Biochemist: The target is a SAP domain-containing protein from Echinostomatoidea.

Target sequence: MNRGSDFEEYRALILRCKRPAELDKLIKSTDLPRGGLKQDLQLRLISYLDQEPPDAFLNSLNDLLLRQKNSADCSRLSPAE

Starting nanobody, numbered sequentially along the chain: QVQLVESGGGVVQPGRSLRLSCAASGSNFVVHSMGWYRQAPGKQRELVASINFHIDKTNYADSVKGRFTISRDNSKNTMYLQMNSLKPEDTAVYYCYATVYLIEGGILGGRDDYWGQGTQVTVSS

The two are predicted to dock like this:
């Protein structure tokens, strides 16, 4: 299990993403199966995150995080607490 | 709520096999991962094996590698532990453990953990 706030923020990003196209983009950067419902994609991506994914995937997550801050399409949990 | 139902424990001779099952039942949840822990008298509970339900990832304690195999059937929310070449040292209560995501309003919600009641495995000559 990863430590630190980056893991929690990425998990929240995946869980709260409202746009299937963004989840599709993330999963296409992996060797994971691509079919199924939004929830199937979310669970695969969260599970993949737990397995020390490559920097390219983390970079894709960071790009999505930046787009989330500029869009209402993906909700983001605040770390201000 | 989620309930874990274990089965398959028993008494066997050394060198024999057992197969444990654990099914997660209830409503409004999705299994994230499951695992088997065991506890022998006077010892701490230890991880035996775990399996992710969404990617191809398993973990095993060193003491059981090569002898035990964990598997899953997602359509039944069930995991299995095939225990081969059993030794007296494997005698313990085996507990099912699951991490789930609750479904709240049709979407994935909170993460929650559940334990089974335990099933006794006794390996004796």
């Amino acid at each position: 299990m990863n430590r630190g706030s980056d893991f929690e923020e990425y998990r929240a990003l995946i869980l709260r993403c409202k746009r299937p196209a963004e989840l599709d983009k993330l999963i296409k950067s992996t060797d994971l199966p691509r079919g199924g419902l939004k929830q199937d994609l979310q669970l695969r991506l969260i599970s993949y995150l737990d397995q020390e994914p490559p920097d390219a995937f983390l970079n894709s997550l960071n790009d999505l995080l930046l787009r989330q801050k500029n869009s209402a399409d993906c909700s983001r949990l605040s770390p201000a607490e | 709520q989620v309930q874990l139902v274990e089965s398959g424990g028993g008494v066997v001779q050394p060198g024999r096999s057992l197969r444990l099952s654990c099914a997660a039942s209830g409503s409004n949840f999705v299994v994230h991962s499951m695992g088997w822990y065991r506890q022998a008298p006077g010892k701490q509970r230890e991880l035996v094996a775990s399996i992710n339900f969404h990617i191809d990832k398993t973990n095993y304690a060193d003491s059981v590698k090569g002898r035990f195999t964990i598997s899953r059937d997602n359509s039944k929310n069930t995991m299995y532990l095939q225990m081969n070449s059993l030794k007296p040292e494997d005698t313990a209560v085996y507990y099912c453990y699951a991490t789930v995501y609750l479904i709240e309003g049709g979407i994935l919600g909170g993460r929650d953990d559940y334990w089974g009641q335990g099933t006794q495995v006794t390996v004796s000559s």

All structures and changes in binding discussed here are computed predictions, not laboratory measurements.

What happens when the nanobody takes V30I, H32I, S33D and I107E?

Structural biologist: Predicted affinity increases greatly, and this variant becomes the parent sequence. In CDR3, Ile107 only grazes the target's Gln39, whereas Glu107 forms a salt bridge with target Lys18. In CDR1, Ile30 rests on target Leu43 as valine does, position 32 stays peripheral, and Asp33 sits near the like charge of target Asp50.

Elsewhere, binder Asn59 gains a hydrogen bond to target Gln51 and binder Tyr101 reaches target Ile46, while some contacts with the target's Gln39, Gln42 and Arg44 disappear. The salt bridge may help, but no single mutation can take the credit.

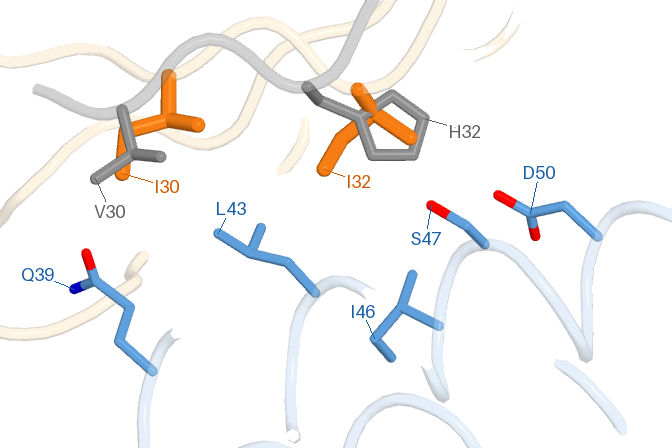
H32I and V30I, with old side chains in gray and new ones in orange, beside target Gln39, Leu43, Ile46, Ser47 and Asp50 in blue. The close-ups each come from a single predicted structure, whose polar contacts are dashed; the text counts only contacts that most of the models share.

Biochemist: What do I32P, G106L and R111P do to that parent?

Structural biologist: They sharply decrease predicted affinity, and no reliable binding pose emerges. The parent's Arg111 lies against target Arg11, despite their shared charge, and forms a salt bridge with target Asp50. Proline cannot make that bridge, and the new prolines may also distort their loops.

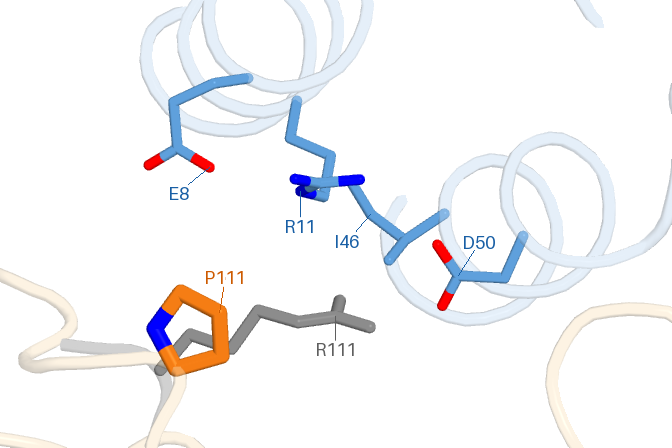
R111P, with the variant laid onto the earlier design's pose, near target Glu8, Arg11, Ile46 and Asp50.

Biochemist: How about I30V, L108M and R111F?

Structural biologist: Predicted affinity decreases steeply. The binder's placement is uncertain, so only the old contacts offer clues. Its Leu108 nestles against the target's Leu15, Gln39 and Leu43, where flexible methionine may fit less well, and phenylalanine at 111 has no charge to offer target Asp50.

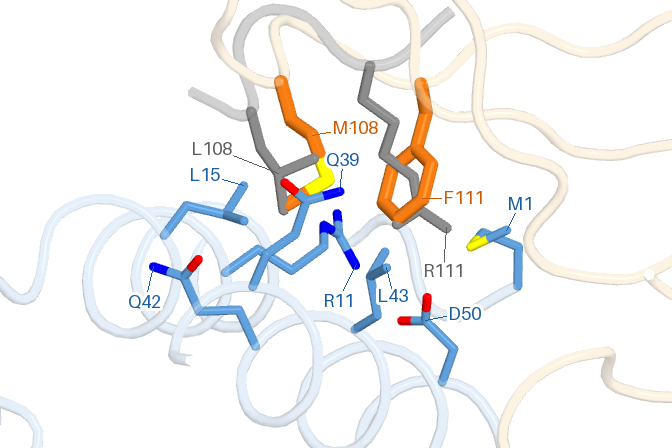
R111F and L108M, with target residues including Arg11, Leu15, Gln39, Leu43 and Asp50.

Biochemist: And Y101I, E107L, L108I and R111T?

Structural biologist: Again there is a large decrease in predicted affinity, with no dependable pose. These mutations remove the binder charges that pair with target Lys18 and Asp50, along with the ring that lies on target Leu15 and Ile46. Any of those losses could contribute.

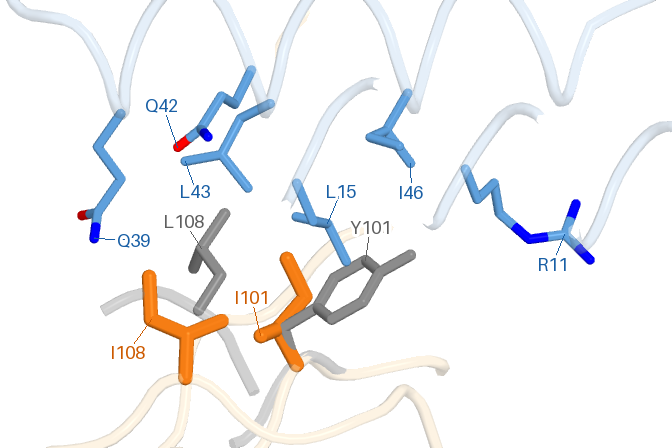
L108I and Y101I, superimposed on the earlier design's pose, near target Leu15, Gln39, Leu43 and Ile46.

Biochemist: What comes of I55V, G109S and R111K?

Structural biologist: Predicted affinity falls a long way, and the complex cannot be modelled with confidence. Lysine keeps the positive charge at 111 but lacks arginine's reach and flat guanidinium group. Valine also shortens binder Ile55, which contacts the target's Leu32, Arg44 and Ser47, so lysine may not be solely responsible.

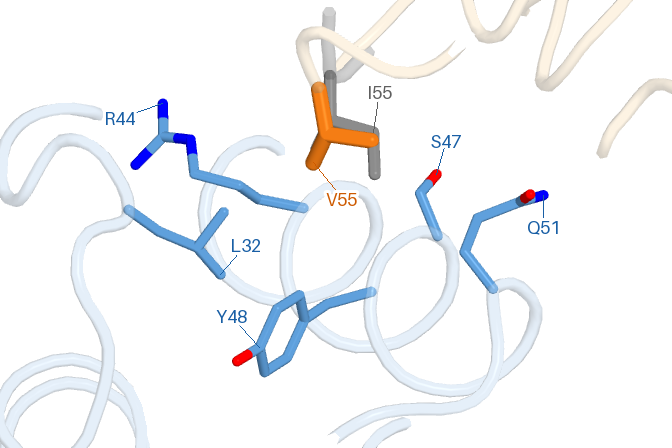
I55V beside target Leu32, Arg44, Ser47, Tyr48 and Gln51.

Biochemist: What does R111Y do alone?

Structural biologist: It greatly decreases predicted affinity and leaves the pose unresolved. This isolates binder position 111. Tyrosine offers a flat surface but no positive charge, which suggests that arginine's pairing with target Asp50 outweighs any repulsion from target Arg11.

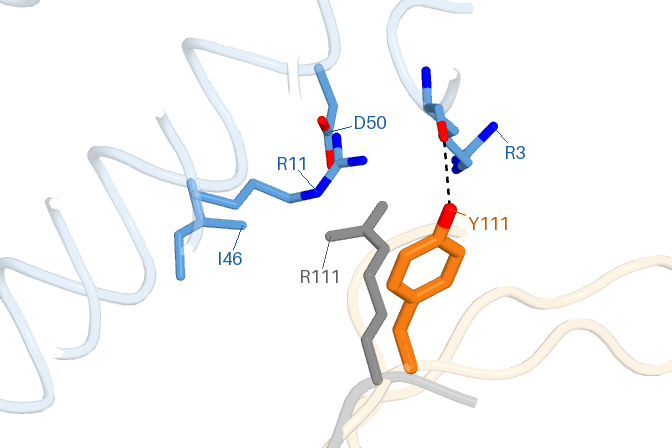
R111Y with target Arg3, Arg11, Ile46 and Asp50.

Biochemist: How does a variant with D33T, K57R and Y101V fare?

Structural biologist: Its predicted affinity decreases. Binder Thr33 removes the like charge beside target Asp50, and Arg57 adds a hydrogen bond to the backbone of target Gln51, both apparently helpful. However, binder Val101 keeps target Leu15 while losing Ile46. The smaller side chain may cost more than the other mutations return.

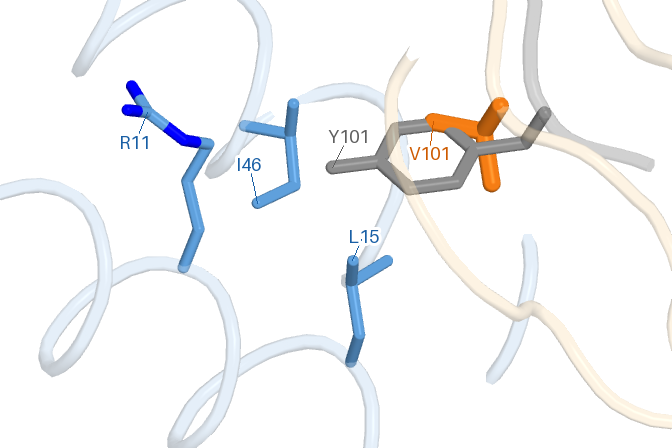
Y101V near target Arg11, Leu15 and Ile46.

Biochemist: What about I30S, H54Q and Y101I?

Structural biologist: Predicted affinity decreases markedly. Binder Ser30 and Gln54 still touch target Leu43, though serine offers that leucine much less hydrophobic surface. Binder Ile101 meets target Leu43 and Ile46, giving up tyrosine's contact with Leu15. Gains elsewhere, including a backbone hydrogen bond from binder Gly106 to target Gln39, do not appear to compensate.

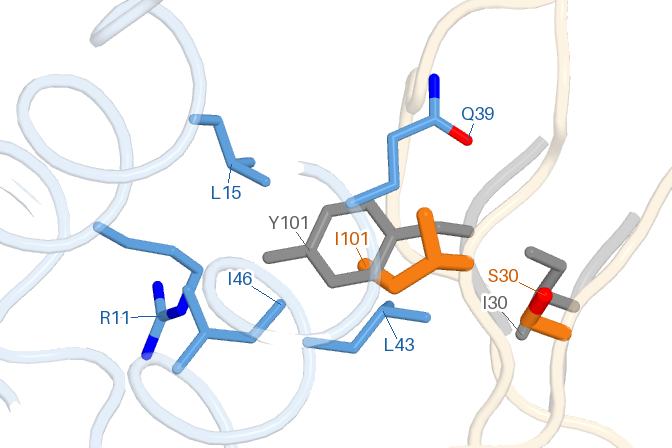
Y101I and I30S with target Arg11, Leu15, Gln39, Leu43 and Ile46.

Biochemist: And the combination of I32T, Y101R, L108I and G109S?

Structural biologist: That lowers predicted affinity. Binder Ile108 retains leucine's partners, but Arg101 loses target Leu15 and brings a positive charge close to target Arg11. The binder also loses its Arg111 salt bridge and Asn59 hydrogen bond. Repulsion plausibly plays a part, although the mutations cannot be separated.

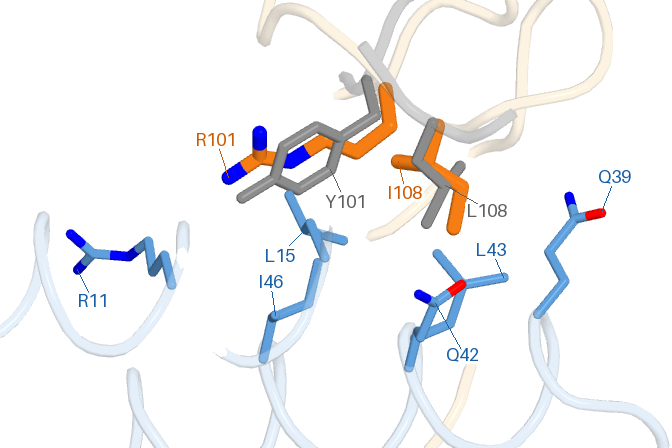
L108I and Y101R among target Arg11, Leu15, Gln39, Leu43 and Ile46.

Biochemist: What is the effect of G110T?

Structural biologist: Predicted affinity increases, and the mutation joins the parent sequence. Neither glycine nor threonine at this CDR3 position makes a lasting target contact, so contacts do not explain the gain. Threonine might restrict the backbone next to binder Arg111, but that is conjecture.

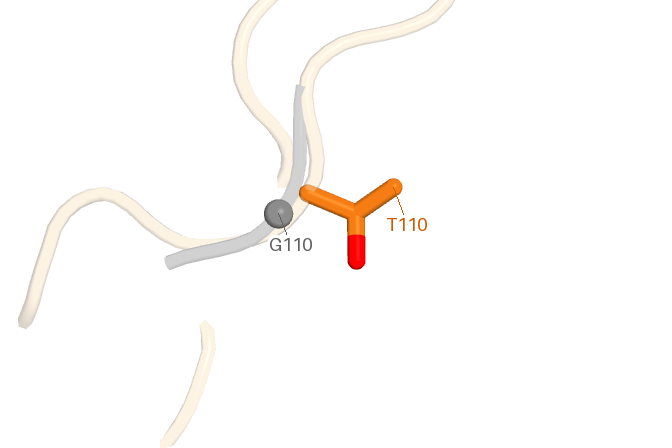
G110T, with no target residue close enough to be drawn.

Biochemist: And F53W?

Structural biologist: Predicted affinity is essentially unchanged, so the parent keeps Phe53. Neither ring at this CDR2 position consistently engages the target. Binder Asp33 is no longer close to target Asp50, but with no evident benefit.

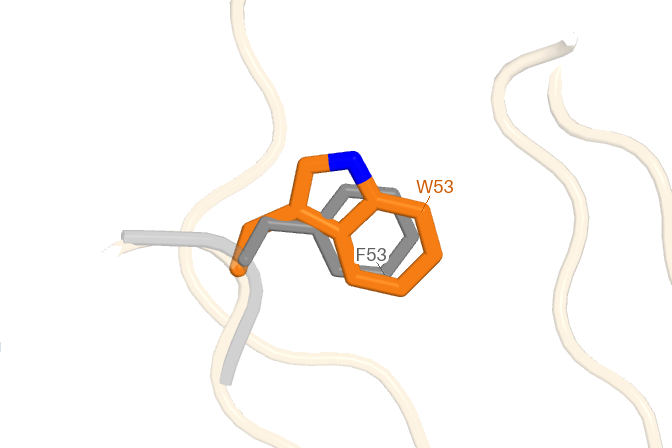
F53W, with no target residue near enough to show.

Biochemist: What follows from I32L, N59L, Y101N and G106D?

Structural biologist: A large decrease in predicted affinity. Binder Leu59 cannot make asparagine's hydrogen bond to target Gln51, and Asn101 trades packing against target Leu15 and Ile46 for a hydrogen bond to target Arg11. The salt bridge from binder Glu107 to target Lys18, no longer steady in the current parent, reappears, but seems insufficient to offset those losses.

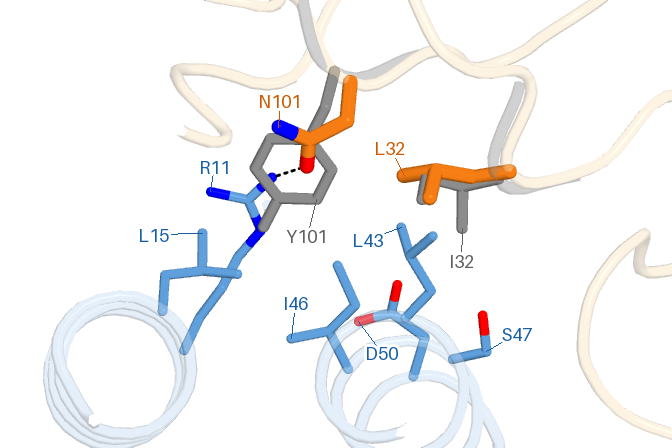
Y101N and I32L with target Arg11, Leu15, Leu43, Ile46, Ser47 and Asp50.

Biochemist: How do I32N, D33R and L108F turn out?

Structural biologist: Predicted affinity drops sharply, with no trustworthy pose. Arginine at binder position 33 might be expected to attract target Asp50, but any benefit is hidden here. One possibility is that phenylalanine is too bulky for the place binder Leu108 occupies against target Leu15, Gln39 and Leu43.

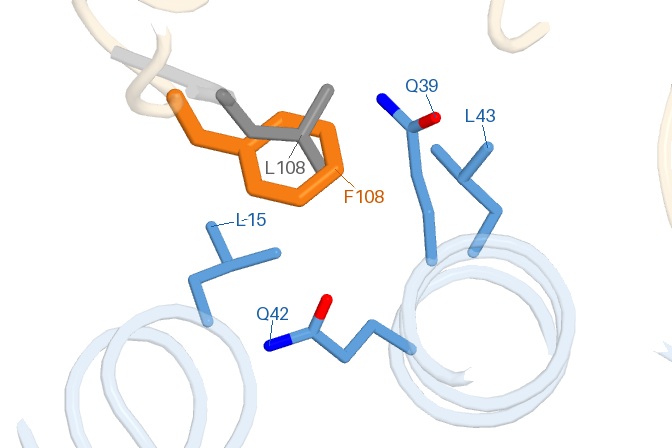
L108F beside target Leu15, Gln39, Gln42 and Leu43.

Biochemist: What does Y101M do by itself?

Structural biologist: It decreases predicted affinity. Methionine is hydrophobic, yet it finds no stable contact where tyrosine spans target Leu15 and Ile46. Binder Asn59 also loses its hydrogen bond and Arg111 its packing against target Arg11, although Glu107 gains a salt bridge with target Lys38. The rigid ring may help seat the wider interface.

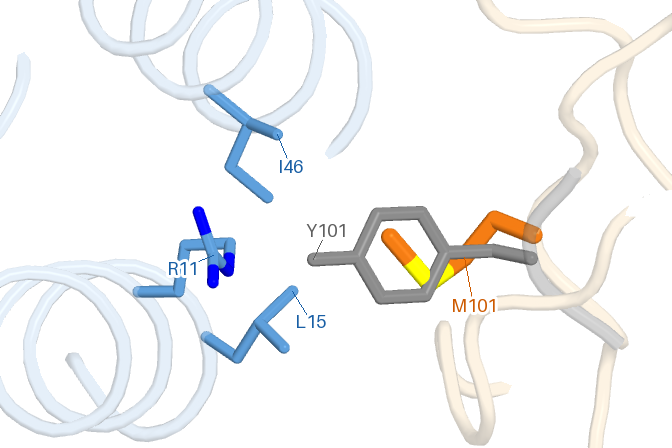
Y101M near target Arg11, Leu15 and Ile46.

Biochemist: What about N52Q, G106R, L108V and R111W?

Structural biologist: Predicted affinity decreases greatly, and the binding geometry is uncertain. Tryptophan cannot replace the salt bridge of binder Arg111, and valine has less reach than Leu108. Glutamine also lengthens binder Asn52, which could upset its hydrogen bond to target Ser47.

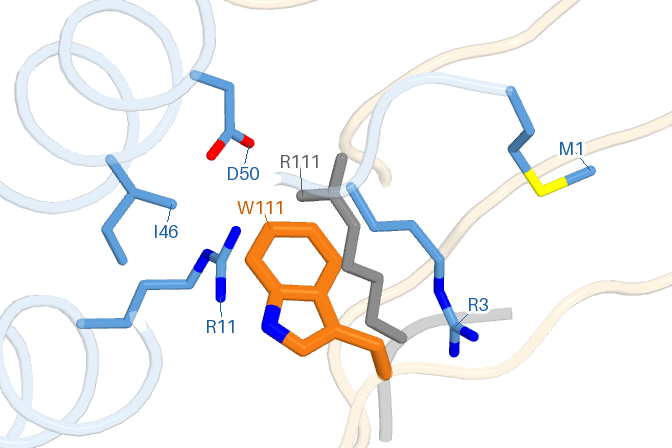
R111W with target Met1, Arg3, Arg11, Ile46 and Asp50.

Biochemist: And V100I, I103T and D112S?

Structural biologist: Together they increase predicted affinity, and all three enter the parent sequence. None of these CDR3 positions has a persistent target contact before or after, but the backbone of binder Gly106 regains its hydrogen bond to target Gln39. That suggests an indirect effect on loop shape, without showing which mutation is responsible.

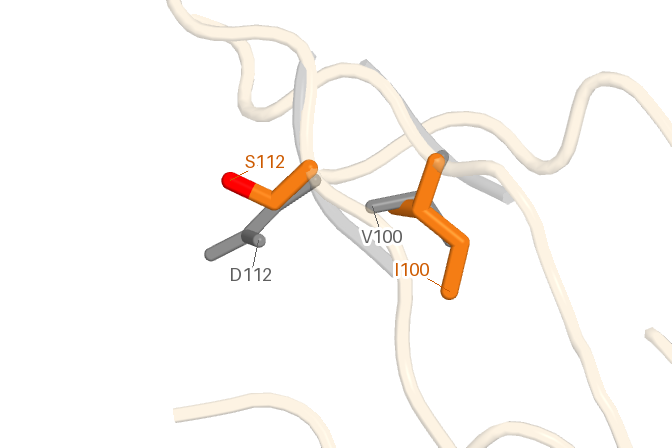
V100I and D112S, with no target residue close enough to appear.

Biochemist: What happens with I55V, Y101F, G106Q and L108G?

Structural biologist: There is a steep decrease in predicted affinity, and no convincing pose. Glycine removes the binder side chain that covers target Leu15, Gln39 and Leu43, while glutamine at 106 may disturb the backbone hydrogen bond. With Ile55 shortened too, this says little about whether the hydroxyl of binder Tyr101 matters.

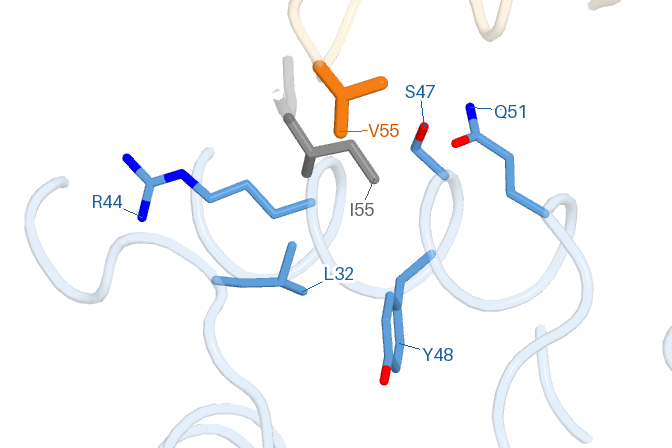
I55V among target Leu32, Arg44, Ser47, Tyr48 and Gln51.

Biochemist: How does Y101I fare alone?

Structural biologist: Predicted affinity decreases greatly. Isoleucine still touches target Leu15 but loses Ile46, while binder Leu108 picks up target Gln42. Together with the methionine result, this suggests that hydrophobicity is not enough at 101, and that tyrosine's size and shape suit the patch.

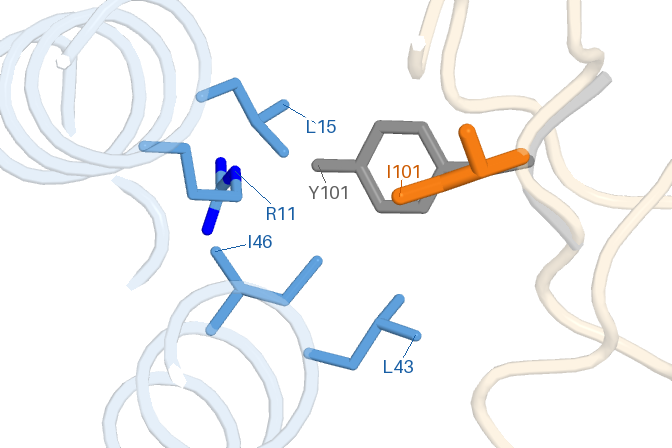
Y101I beside target Arg11, Leu15, Leu43 and Ile46.

Biochemist: And I32V?

Structural biologist: Predicted affinity stays about level, and the parent retains Ile32. Isoleucine only brushes target Leu43, Ser47 and Asp50, and valine still skims the latter two, so the missing carbon probably contributes little.

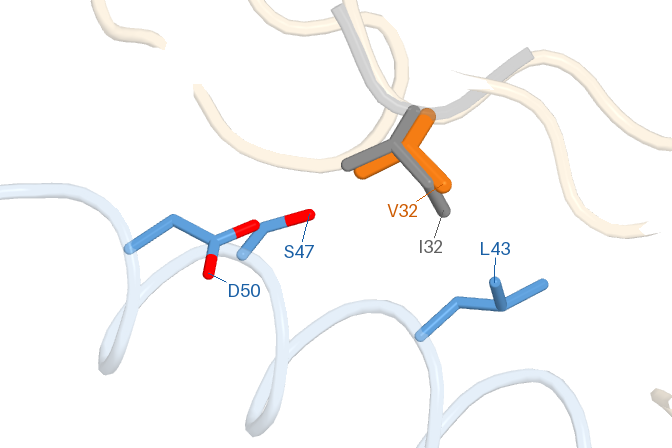
I32V near target Leu43, Ser47 and Asp50.

Biochemist: Which design comes out best overall?

Structural biologist: The one carrying V30I, H32I, S33D, V100I, I103T, I107E, G110T and D112S. Its predicted affinity is far above that of the starting nanobody, and its interface is modelled with moderate confidence.

Its sequence is: QVQLVESGGGVVQPGRSLRLSCAASGSNFIVIDMGWYRQAPGKQRELVASINFHIDKTNYADSVKGRFTISRDNSKNTMYLQMNSLKPEDTAVYYCYATIYLTEGGELGTRSDYWGQGTQVTVSS

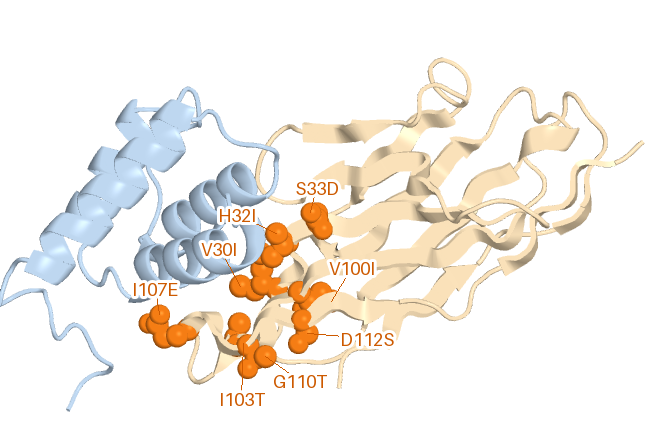
The whole final complex, with the target in pale blue, the binder in pale orange and side chains that differ from the start as orange spheres.

Biochemist: So what does this target want from a binder?

Structural biologist: The predictions favor hydrophobic cover over the target's helical Leu15, Leu43 and Ile46, with polar contacts around it. The clearest preferences, both supported by single mutations, are binder Tyr101 across target Leu15 and Ile46, and binder Arg111 paired with target Asp50. Every variant replacing either has lower predicted affinity.

Support for the other positions comes from combined mutations and is less certain. The favored binder has aliphatic side chains at Leu108 and Ile30 against target Leu43, which binder His54 also touches, and at Ile55 against target Leu32, Arg44 and Ser47. Its Asn52, Asn59 and Gly106 backbone supply hydrogen bonds to target Ser47, Gln51 and Gln39, respectively. The salt bridge from binder Glu107 comes and goes, so it looks less central.

The predictions argue against aliphatic, small polar or positively charged replacements at 101, against giving up arginine at 111, and more tentatively against reshaping Leu108. They favor keeping those contact residues while adjusting CDR3 neighbors that make no steady target contact, as with Thr110 and the combination of Ile100, Thr103 and Ser112.